# Mutating a minibinder against PatD

The target is the cyanobacterial heterocyst frequency control protein PatD, or possibly one domain of it: MTQTQNQLTSQRNYIAQLLEQLTVHYQNTKLERKQIAQNFTQSEAEFTPLEEIELLTVSIRGYASQIAASGSLRNDHQAIAELQKLSVFNNHLIVQLYSEARSHYPQMQSYICMLDYLRLLVIEYLQNQQTLHLISA

The starting design is a 63-residue minibinder: SPNYFDAESPEEFLKIYKSMPGVNPKVAKLALEILESSEKQVKDPETKKFIKIWIEGLKKYLS

A model of the two together, with the target as the first chain:
């Protein structure tokens, strides 16, 4: 009966935990980010790979922070649709960076994986919350 | 944390990917479209190899 509610509570707590870990993990990438900036001197693209990571980070942190703080989002259907598009796979600059990272930038590799996992966990949380609301109506 | 980006075969990719929270056919179809484009643009052979693994894994997920 309360198994879905217990799952939502556990997921919310884990989202909050990952949010704090994400901040620390990003700090650990500082030296690698300097090296990446020197090696990815792309002048033709609108954004650099690091700027794309920052944009992804801001968006995902925004949704995760609201869930951690309040447990819900006002426009959860819109949030799920946006989060589904914020995949690493949807950004060829980040895909290229990840391939370099697995060989040369282990902290950045780990960060990208954590960011993507947090994104997916937020999607699952919102979908589970929608299911609970339907059952409870 | 699970890491389907480092899968060394489409079968390993599929096993990890379908265990991930929040994945579904709509997400996978969008990813497949972008990855097929990225494969054409990427010149590094090692990067292209992994993109091919991801593409084939997503195709198995969608089949």
């Amino acid at each position: 009966m309360t198994q879905t509610q217990n799952q939502l509570t556990s997921q919310r707590n884990y989202i909050a935990q990952l949010l704090e870990q994400l901040t620390v993990h990003y700090q650990n990438t500082k030296l690698e980010r300097k090296q990446i900036a020197q090696n990815f001197t792309q002048s033709e693209a609108e954004f650099t790979p690091l700027e794309e990571i920052e944009l992804l980070t801001v968006s995902i942190r925004g949704y995760a922070s609201q869930i951690a703080a309040s447990g819900s989002l006002r426009n959860d259907h819109q949030a799920i649709a946006e989060l589904q598009k914020l995949s690493v796979f949807n950004n060829h600059l980040i895909v290229q960076l990840y391939s370099e990272a697995r060989s040369h930038y282990p902290q950045m590799q780990s960060y990208i994986c954590m960011l993507d996992y947090l994104r997916l966990l937020v999607i699952e949380y919102l979908q589970n919350q929608q299911t609970l609301h339907l059952i409870s109506a | 944390s699970p890491n389907y980006f480092d899968a060394e075969s489409p079968e390993e990719f599929l096993k990890i990917y379908k265990s991930m929270p929040g994945v579904n056919p709509k997400v996978a179809k969008l990813a497949l479209e972008i990855l097929e484009s990225s494969e054409k643009q990427v010149k590094d052979p090692e990067t292209k190899k992994f993109i091919k693994i991801w593409i084939e894994g997503l195709k198995k997920y969608l089949s």

The site is a helical face of PatD. The target's Phe89 is surrounded by binder residues Tyr4, Phe5, Phe13, Ala31, Leu35 and Trp54. The binder's N-terminal loop makes polar contacts with target Tyr98, Arg102, Gln109 and Asp116, while the loop after helix 1 covers target Tyr117 and Leu120. Helix 2 passes the target's Gln84 and Asn90, and helix 3 lies along its Val95, Ser99 and Arg102.

Every structure here is predicted, and every outcome is inferred from those structures, with nothing measured. Each trial mutates the parent sequence, meaning the best binder design so far.

## Trial 1: Val23→Tyr

Val23, in the loop after helix 1, rests on target Leu120. Relative to the parent sequence, tyrosine here is predicted to make a poorer binder. The variant has no reliable pose, so its contacts are unknown, but the ring may be too big for the space valine fills.

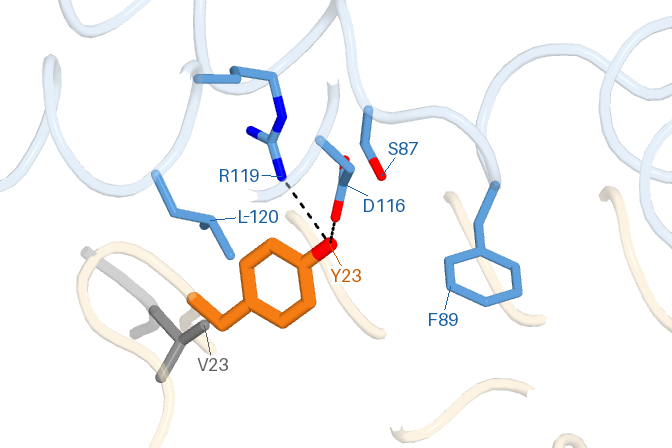
Val23→Tyr, with the old side chain in gray, the new one in orange, and target residues including Phe89, Arg119 and Leu120 in blue. Here and below, any dashes link polar atoms that lie close in one sampled model; the text follows the consensus of the predictions, so the two can differ.

## Trial 2: Phe13→Ile

Phe13 reaches from helix 1 to target Phe89. Isoleucine is modeled in its place, and it appears to impair binding. No trustworthy complex emerges. A shorter, β-branched side chain probably cannot reproduce the contact between the two rings.

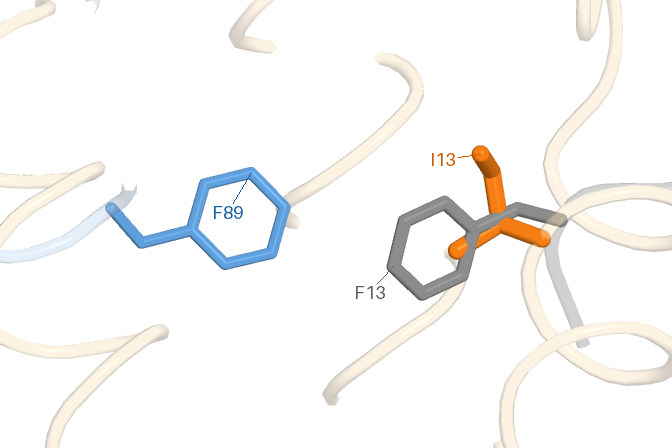
Phe13→Ile, laid onto the parent's pose beside target Phe89.

## Trial 3: Tyr4→Phe

Tyr4, in the N-terminal loop, lies against target Phe89 and hydrogen-bonds to target Asp116. With phenylalanine, predicted affinity moves downward, and the binder's placement becomes uncertain. Since only the hydroxyl is removed, its bond to the carboxylate is the likely loss.

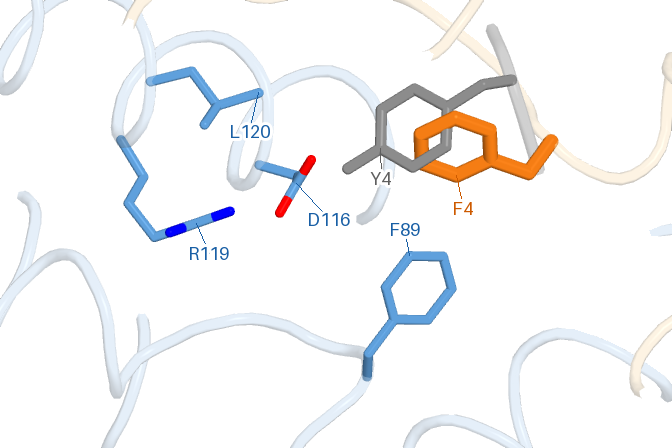
Tyr4→Phe, superposed on the parent's pose, with target Phe89, Asp116, Arg119 and Leu120.

## Trial 4: Phe5→Trp

Next along the loop, Phe5 sits among target Val88, Phe89, Tyr98, Cys113 and Asp116, with its backbone hydrogen-bonded to target Arg102. Carrying tryptophan, the binder forms a weaker modeled interaction than the parent sequence. The pose is too uncertain to interpret, though an indole could well overfill this pocket.

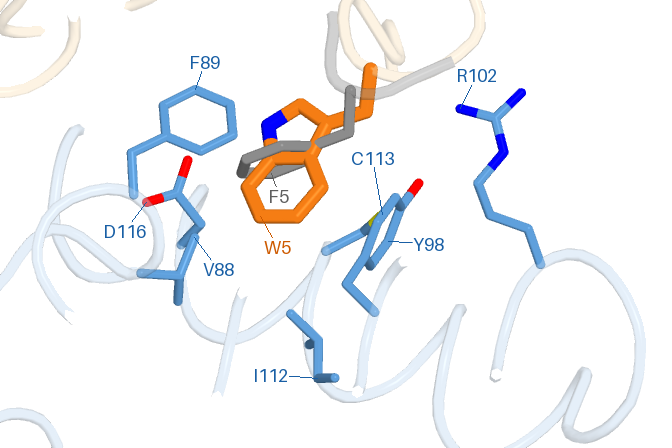
Phe5→Trp among target Val88, Phe89, Tyr98, Cys113 and Asp116.

## Trial 5: Phe13→Val

Valine replaces the helix 1 ring that meets target Phe89. This variant is expected to bind more weakly than the parent sequence. It settles into no dependable pose, and with even less reach than isoleucine, valine plausibly leaves a gap.

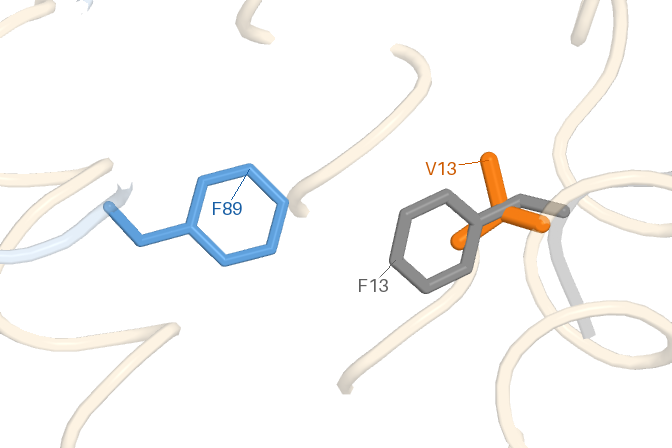
Phe13→Val, laid onto the parent's pose next to target Phe89.

## Trial 6: Phe13→Leu

Leucine offers target Phe89 an aliphatic partner without β-branching. It too makes a poorer predicted binder, with no well-defined complex. Leucine suits helices, so branching alone cannot explain the series. Phenylalanine's size or flat face probably matters, either to the interface or to the binder's own core.

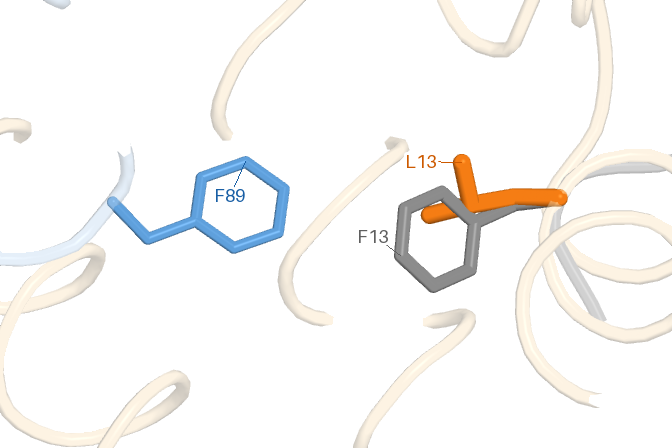
Phe13→Leu, superposed on the parent's pose with target Phe89.

## Trial 7: Phe5→Leu

Leucine is modeled in place of the ring that spans target Val88, Phe89, Tyr98, Cys113 and Asp116, and it appears to leave binding about the same. Leu5 keeps Phe89, Tyr98 and the backbone bond to target Arg102, but gives up the rest. A somewhat smaller hydrophobe seems adequate here. The starting design remains the parent sequence.

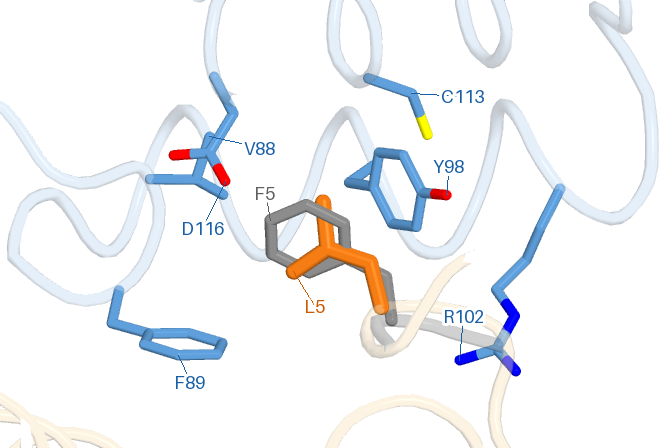
Phe5→Leu with target Val88, Phe89, Tyr98, Arg102, Cys113 and Asp116.

## Trial 8: Ile34→Lys

Ile34, on helix 2, leans on target Asn90. With lysine, computed affinity moves sharply upward. Lys34 still lies against Asn90. Elsewhere, binder Ser38 and Gln41 now meet target His92 and binder Thr47 meets target Val95, while Phe5 loses its backbone bond to the target. A flexible chain with a charged tip may suit this polar neighbor better and let the helix settle. Lys34 is carried forward.

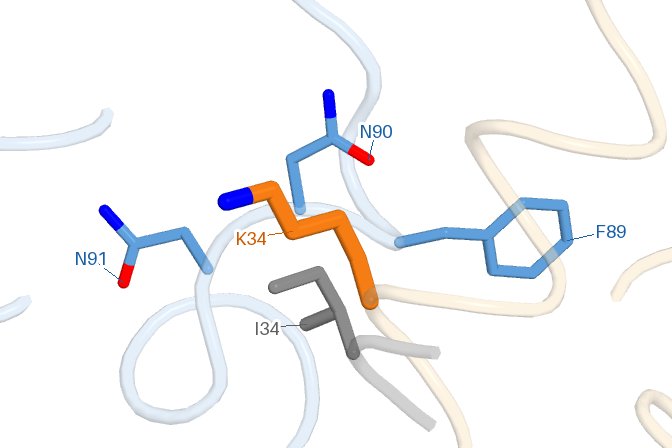
Ile34→Lys beside target Phe89, Asn90 and Asn91.

## Trial 9: Thr47→Glu

Thr47, on helix 3, touches target Val95, Gln96 and Ser99 and hydrogen-bonds to the serine. Carrying glutamate, the binder forms a far weaker predicted interaction. Glu47 stays against Gln96 and Ser99 but loses Val95 and the hydrogen bond. Binder Ser38 and Val42 also leave target His92 and Gln96, although the Phe5 backbone bond returns. A long, charged side chain seems ill suited to so close an approach.

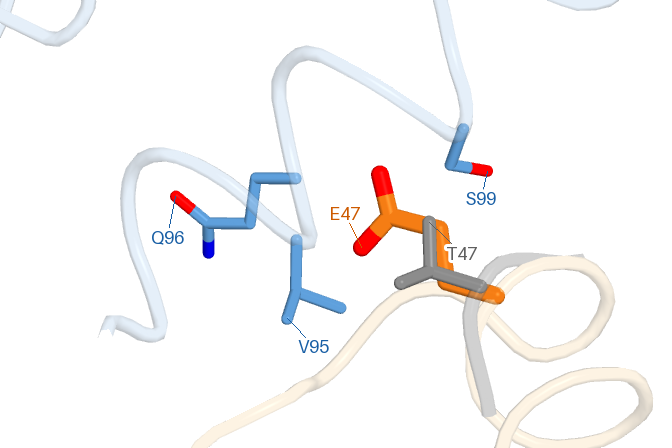
Thr47→Glu facing target Val95, Gln96 and Ser99.

## Trial 10: Phe50→Tyr

One turn further along helix 3, Phe50 lies against target Arg102. The tyrosine variant is expected to bind more strongly than the parent sequence. Tyr50 keeps that contact, with no hydrogen bond to the target evident for its hydroxyl. Binder Phe5 regains its backbone bond to Arg102, while binder Asp6 stops packing against it. The more polar ring may hold the arginine more favorably. Tyr50 joins Lys34 in the parent sequence.

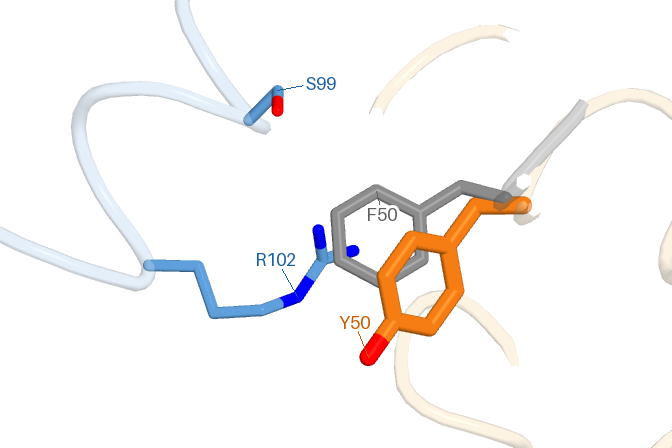
Phe50→Tyr with target Ser99 and Arg102.

## Trial 11: Trp54→Met

Trp54, also on helix 3, bridges target Phe89 and Val95. Relative to the parent sequence, methionine makes a much poorer binder in the prediction. Met54 reaches only Phe89, and binder Asn3 loses its hydrogen bond to target Tyr98. A thin, flexible chain probably cannot fill the space of a broad indole.

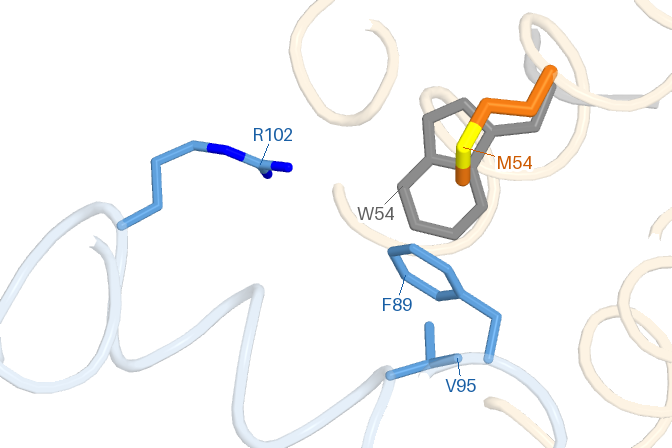
Trp54→Met with target Phe89, Val95 and Arg102.

## Trial 12: Lys26→Ser

Lys26, near the start of helix 2, has no persistent contact with PatD. Serine is modeled here, and it appears to enhance binding. Ser26 makes no lasting contact either, so the interface does not explain the gain. Serine often stabilizes the beginning of a helix, but that is conjecture here. Ser26 is kept.

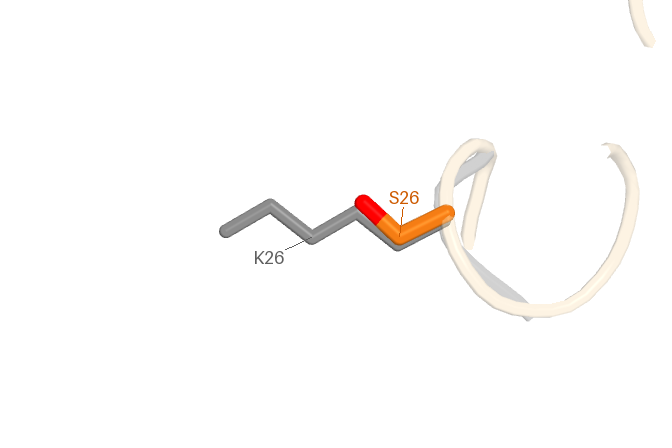
Lys26→Ser, with no target residue near enough to be drawn.

## Trial 13: Ser38→Asp

In the current parent sequence, Ser38 on helix 2 only grazes target Phe89 and His92. With aspartate, predicted affinity moves downward. Asp38 packs against His92, but binder Leu30 and Val42 lose their hold on target Lys85 and Gln96. Making room for a carboxylate may shift the helix at the expense of contacts on either side.

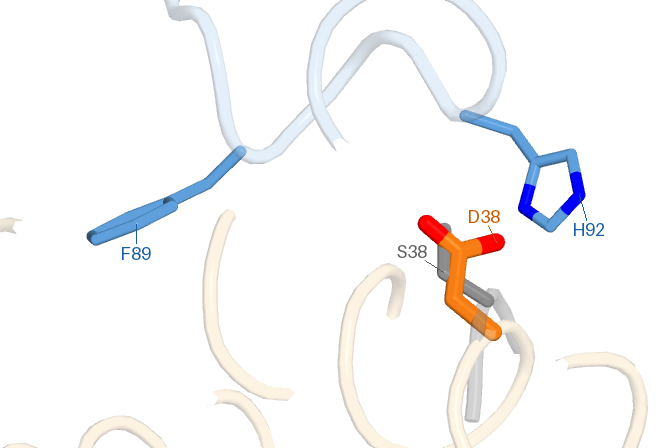
Ser38→Asp near target Phe89 and His92.

## Trial 14: Gly22→Tyr

Gly22, in the loop after helix 1, skims target Leu120, Ile123, Glu124 and Gln127. Carrying tyrosine, the binder forms a far weaker modeled interaction, and no convincing pose is found. The loop may run too close to the target helix to admit a ring, or it may need glycine's backbone freedom.

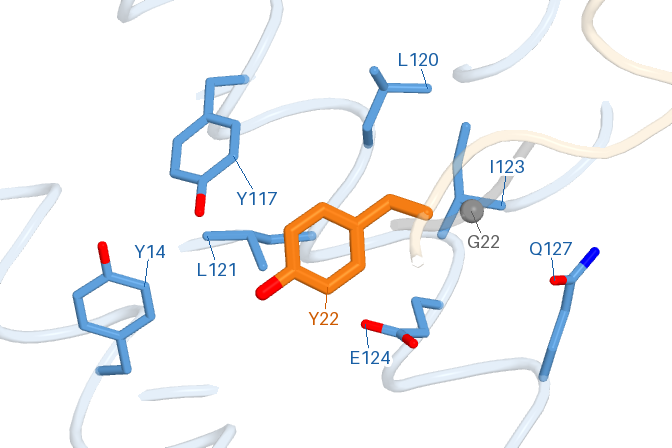
Gly22→Tyr with target residues including Leu120, Ile123, Glu124 and Gln127.

## Trial 15: Asp6→Leu

Asp6, in the N-terminal loop, rests on target Tyr98, hydrogen-bonds to it and to target Gln109, and forms a salt bridge with target Arg102. The leucine variant is expected to bind far more weakly. Leu6 lies against Arg102 and Gln109 and bonds to the arginine through its backbone. Binder Glu8 picks up a salt bridge to Arg102, and binder Trp54 reaches target Tyr98. These apparently cannot replace the network around the carboxylate.

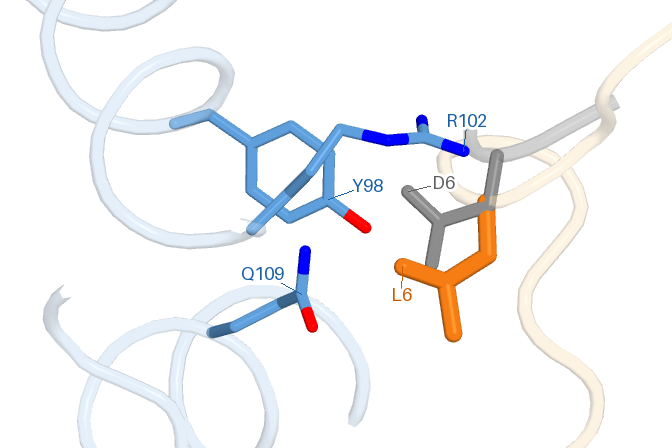
Asp6→Leu among target Tyr98, Arg102 and Gln109.

## Trial 16: Phe5→Tyr

This mutation adds a hydroxyl to the ring enclosed by target Val88, Phe89, Tyr98, Cys113 and Asp116. It makes a poorer predicted binder than the parent sequence. Tyr5 gains a hydrogen bond to Asp116 and loses Cys113, keeping its other contacts. The new bond probably does not repay the cost of crowding a polar group into the pocket.

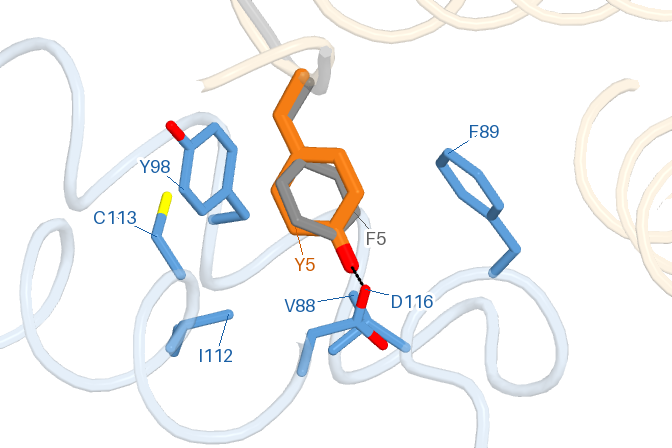
Phe5→Tyr with target Val88, Phe89, Tyr98, Ile112, Cys113 and Asp116.

## Trial 17: Phe5→Val

Valine is modeled in the same pocket, and it appears to impair binding severely. Val5 retains target Phe89, Tyr98 and the backbone bond to Arg102. Binder Asn3 loses its hydrogen bond to Tyr98 and binder Asp6 its packing there, though Trp54 gains a contact with that ring. Leucine keeps the same direct partners without penalty, albeit in an earlier parent, so valine's shorter, β-branched shape may underfill the pocket and disturb the loop.

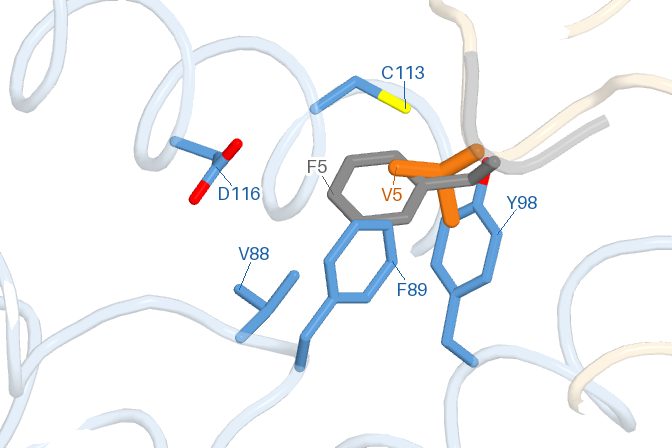
Phe5→Val with target Val88, Phe89, Tyr98, Cys113 and Asp116.

## Trial 18: Val42→Met

Val42, in the loop between helices 2 and 3, touches target Gln96. With methionine, computed affinity hardly moves. Met42 touches the same glutamine, and its extra length seems to find nothing more at this edge. The parent sequence keeps valine.

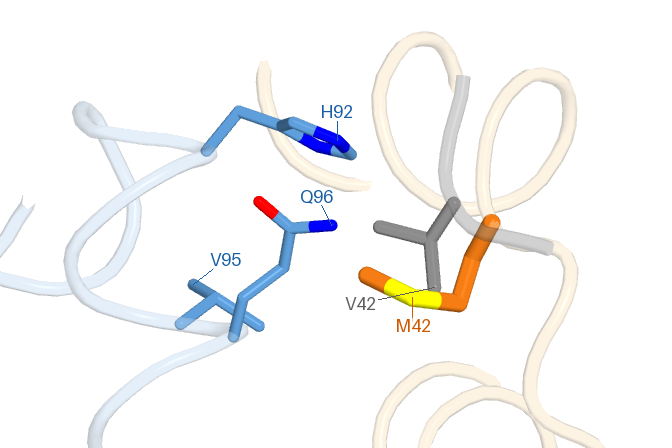
Val42→Met near target His92, Val95 and Gln96.

## Trial 19: Lys34→Ile

Lys34 lies against target Asn90, and this mutation restores the original residue with Tyr50 and Ser26 now present. Carrying isoleucine, the binder forms a far weaker predicted interaction. Ile34 still meets Asn90, and the visible loss is a distant one, the packing of binder Asp6 on target Tyr98. The contacts explain little, but the preference for lysine holds in both backgrounds.

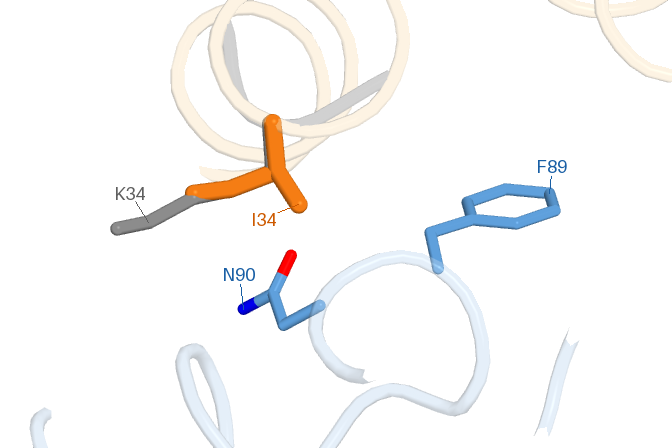
Lys34→Ile beside target Phe89 and Asn90.

## The final design and what PatD wants

The best design carries Lys26→Ser, Ile34→Lys and Phe50→Tyr: SPNYFDAESPEEFLKIYKSMPGVNPSVAKLALEKLESSEKQVKDPETKKYIKIWIEGLKKYLS

It is predicted to bind far better than the starting design, and its interface is modeled with confidence.

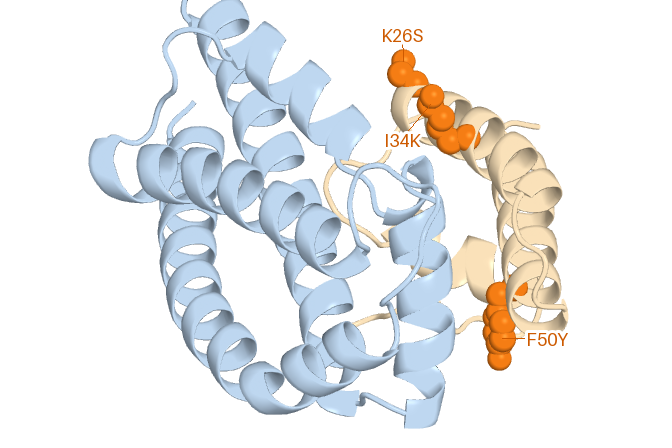
The final complex, with the target pale blue, the binder pale orange and the side chains that differ from the start as orange spheres.

The predictions favor an aromatic cluster around target Phe89, with binder Phe13 and Trp54 preferred over the smaller replacements tried. Binder position 5 wants a hydrophobe of the right size. Phenylalanine fits and leucine is tolerated in the starting design, whereas valine, tyrosine and tryptophan are disfavored.

Around that cluster, the predictions favor specific polar partners: binder Tyr4 for target Asp116, binder Asp6 for target Tyr98, Arg102 and Gln109, and binder Thr47 for target Ser99. The modeled gains come from outside the cluster, with lysine at 34 beside target Asn90, tyrosine at 50 against target Arg102, and serine at 26, which has no steady partner.

They disfavor bulky rings at binder positions 22 and 23, where the loop crosses target Leu120, and acidic side chains at 38 and 47. As Tyr5 and Asp38 show, a binder residue can gain a contact and still lower predicted affinity, so each mutation is best judged across the whole interface.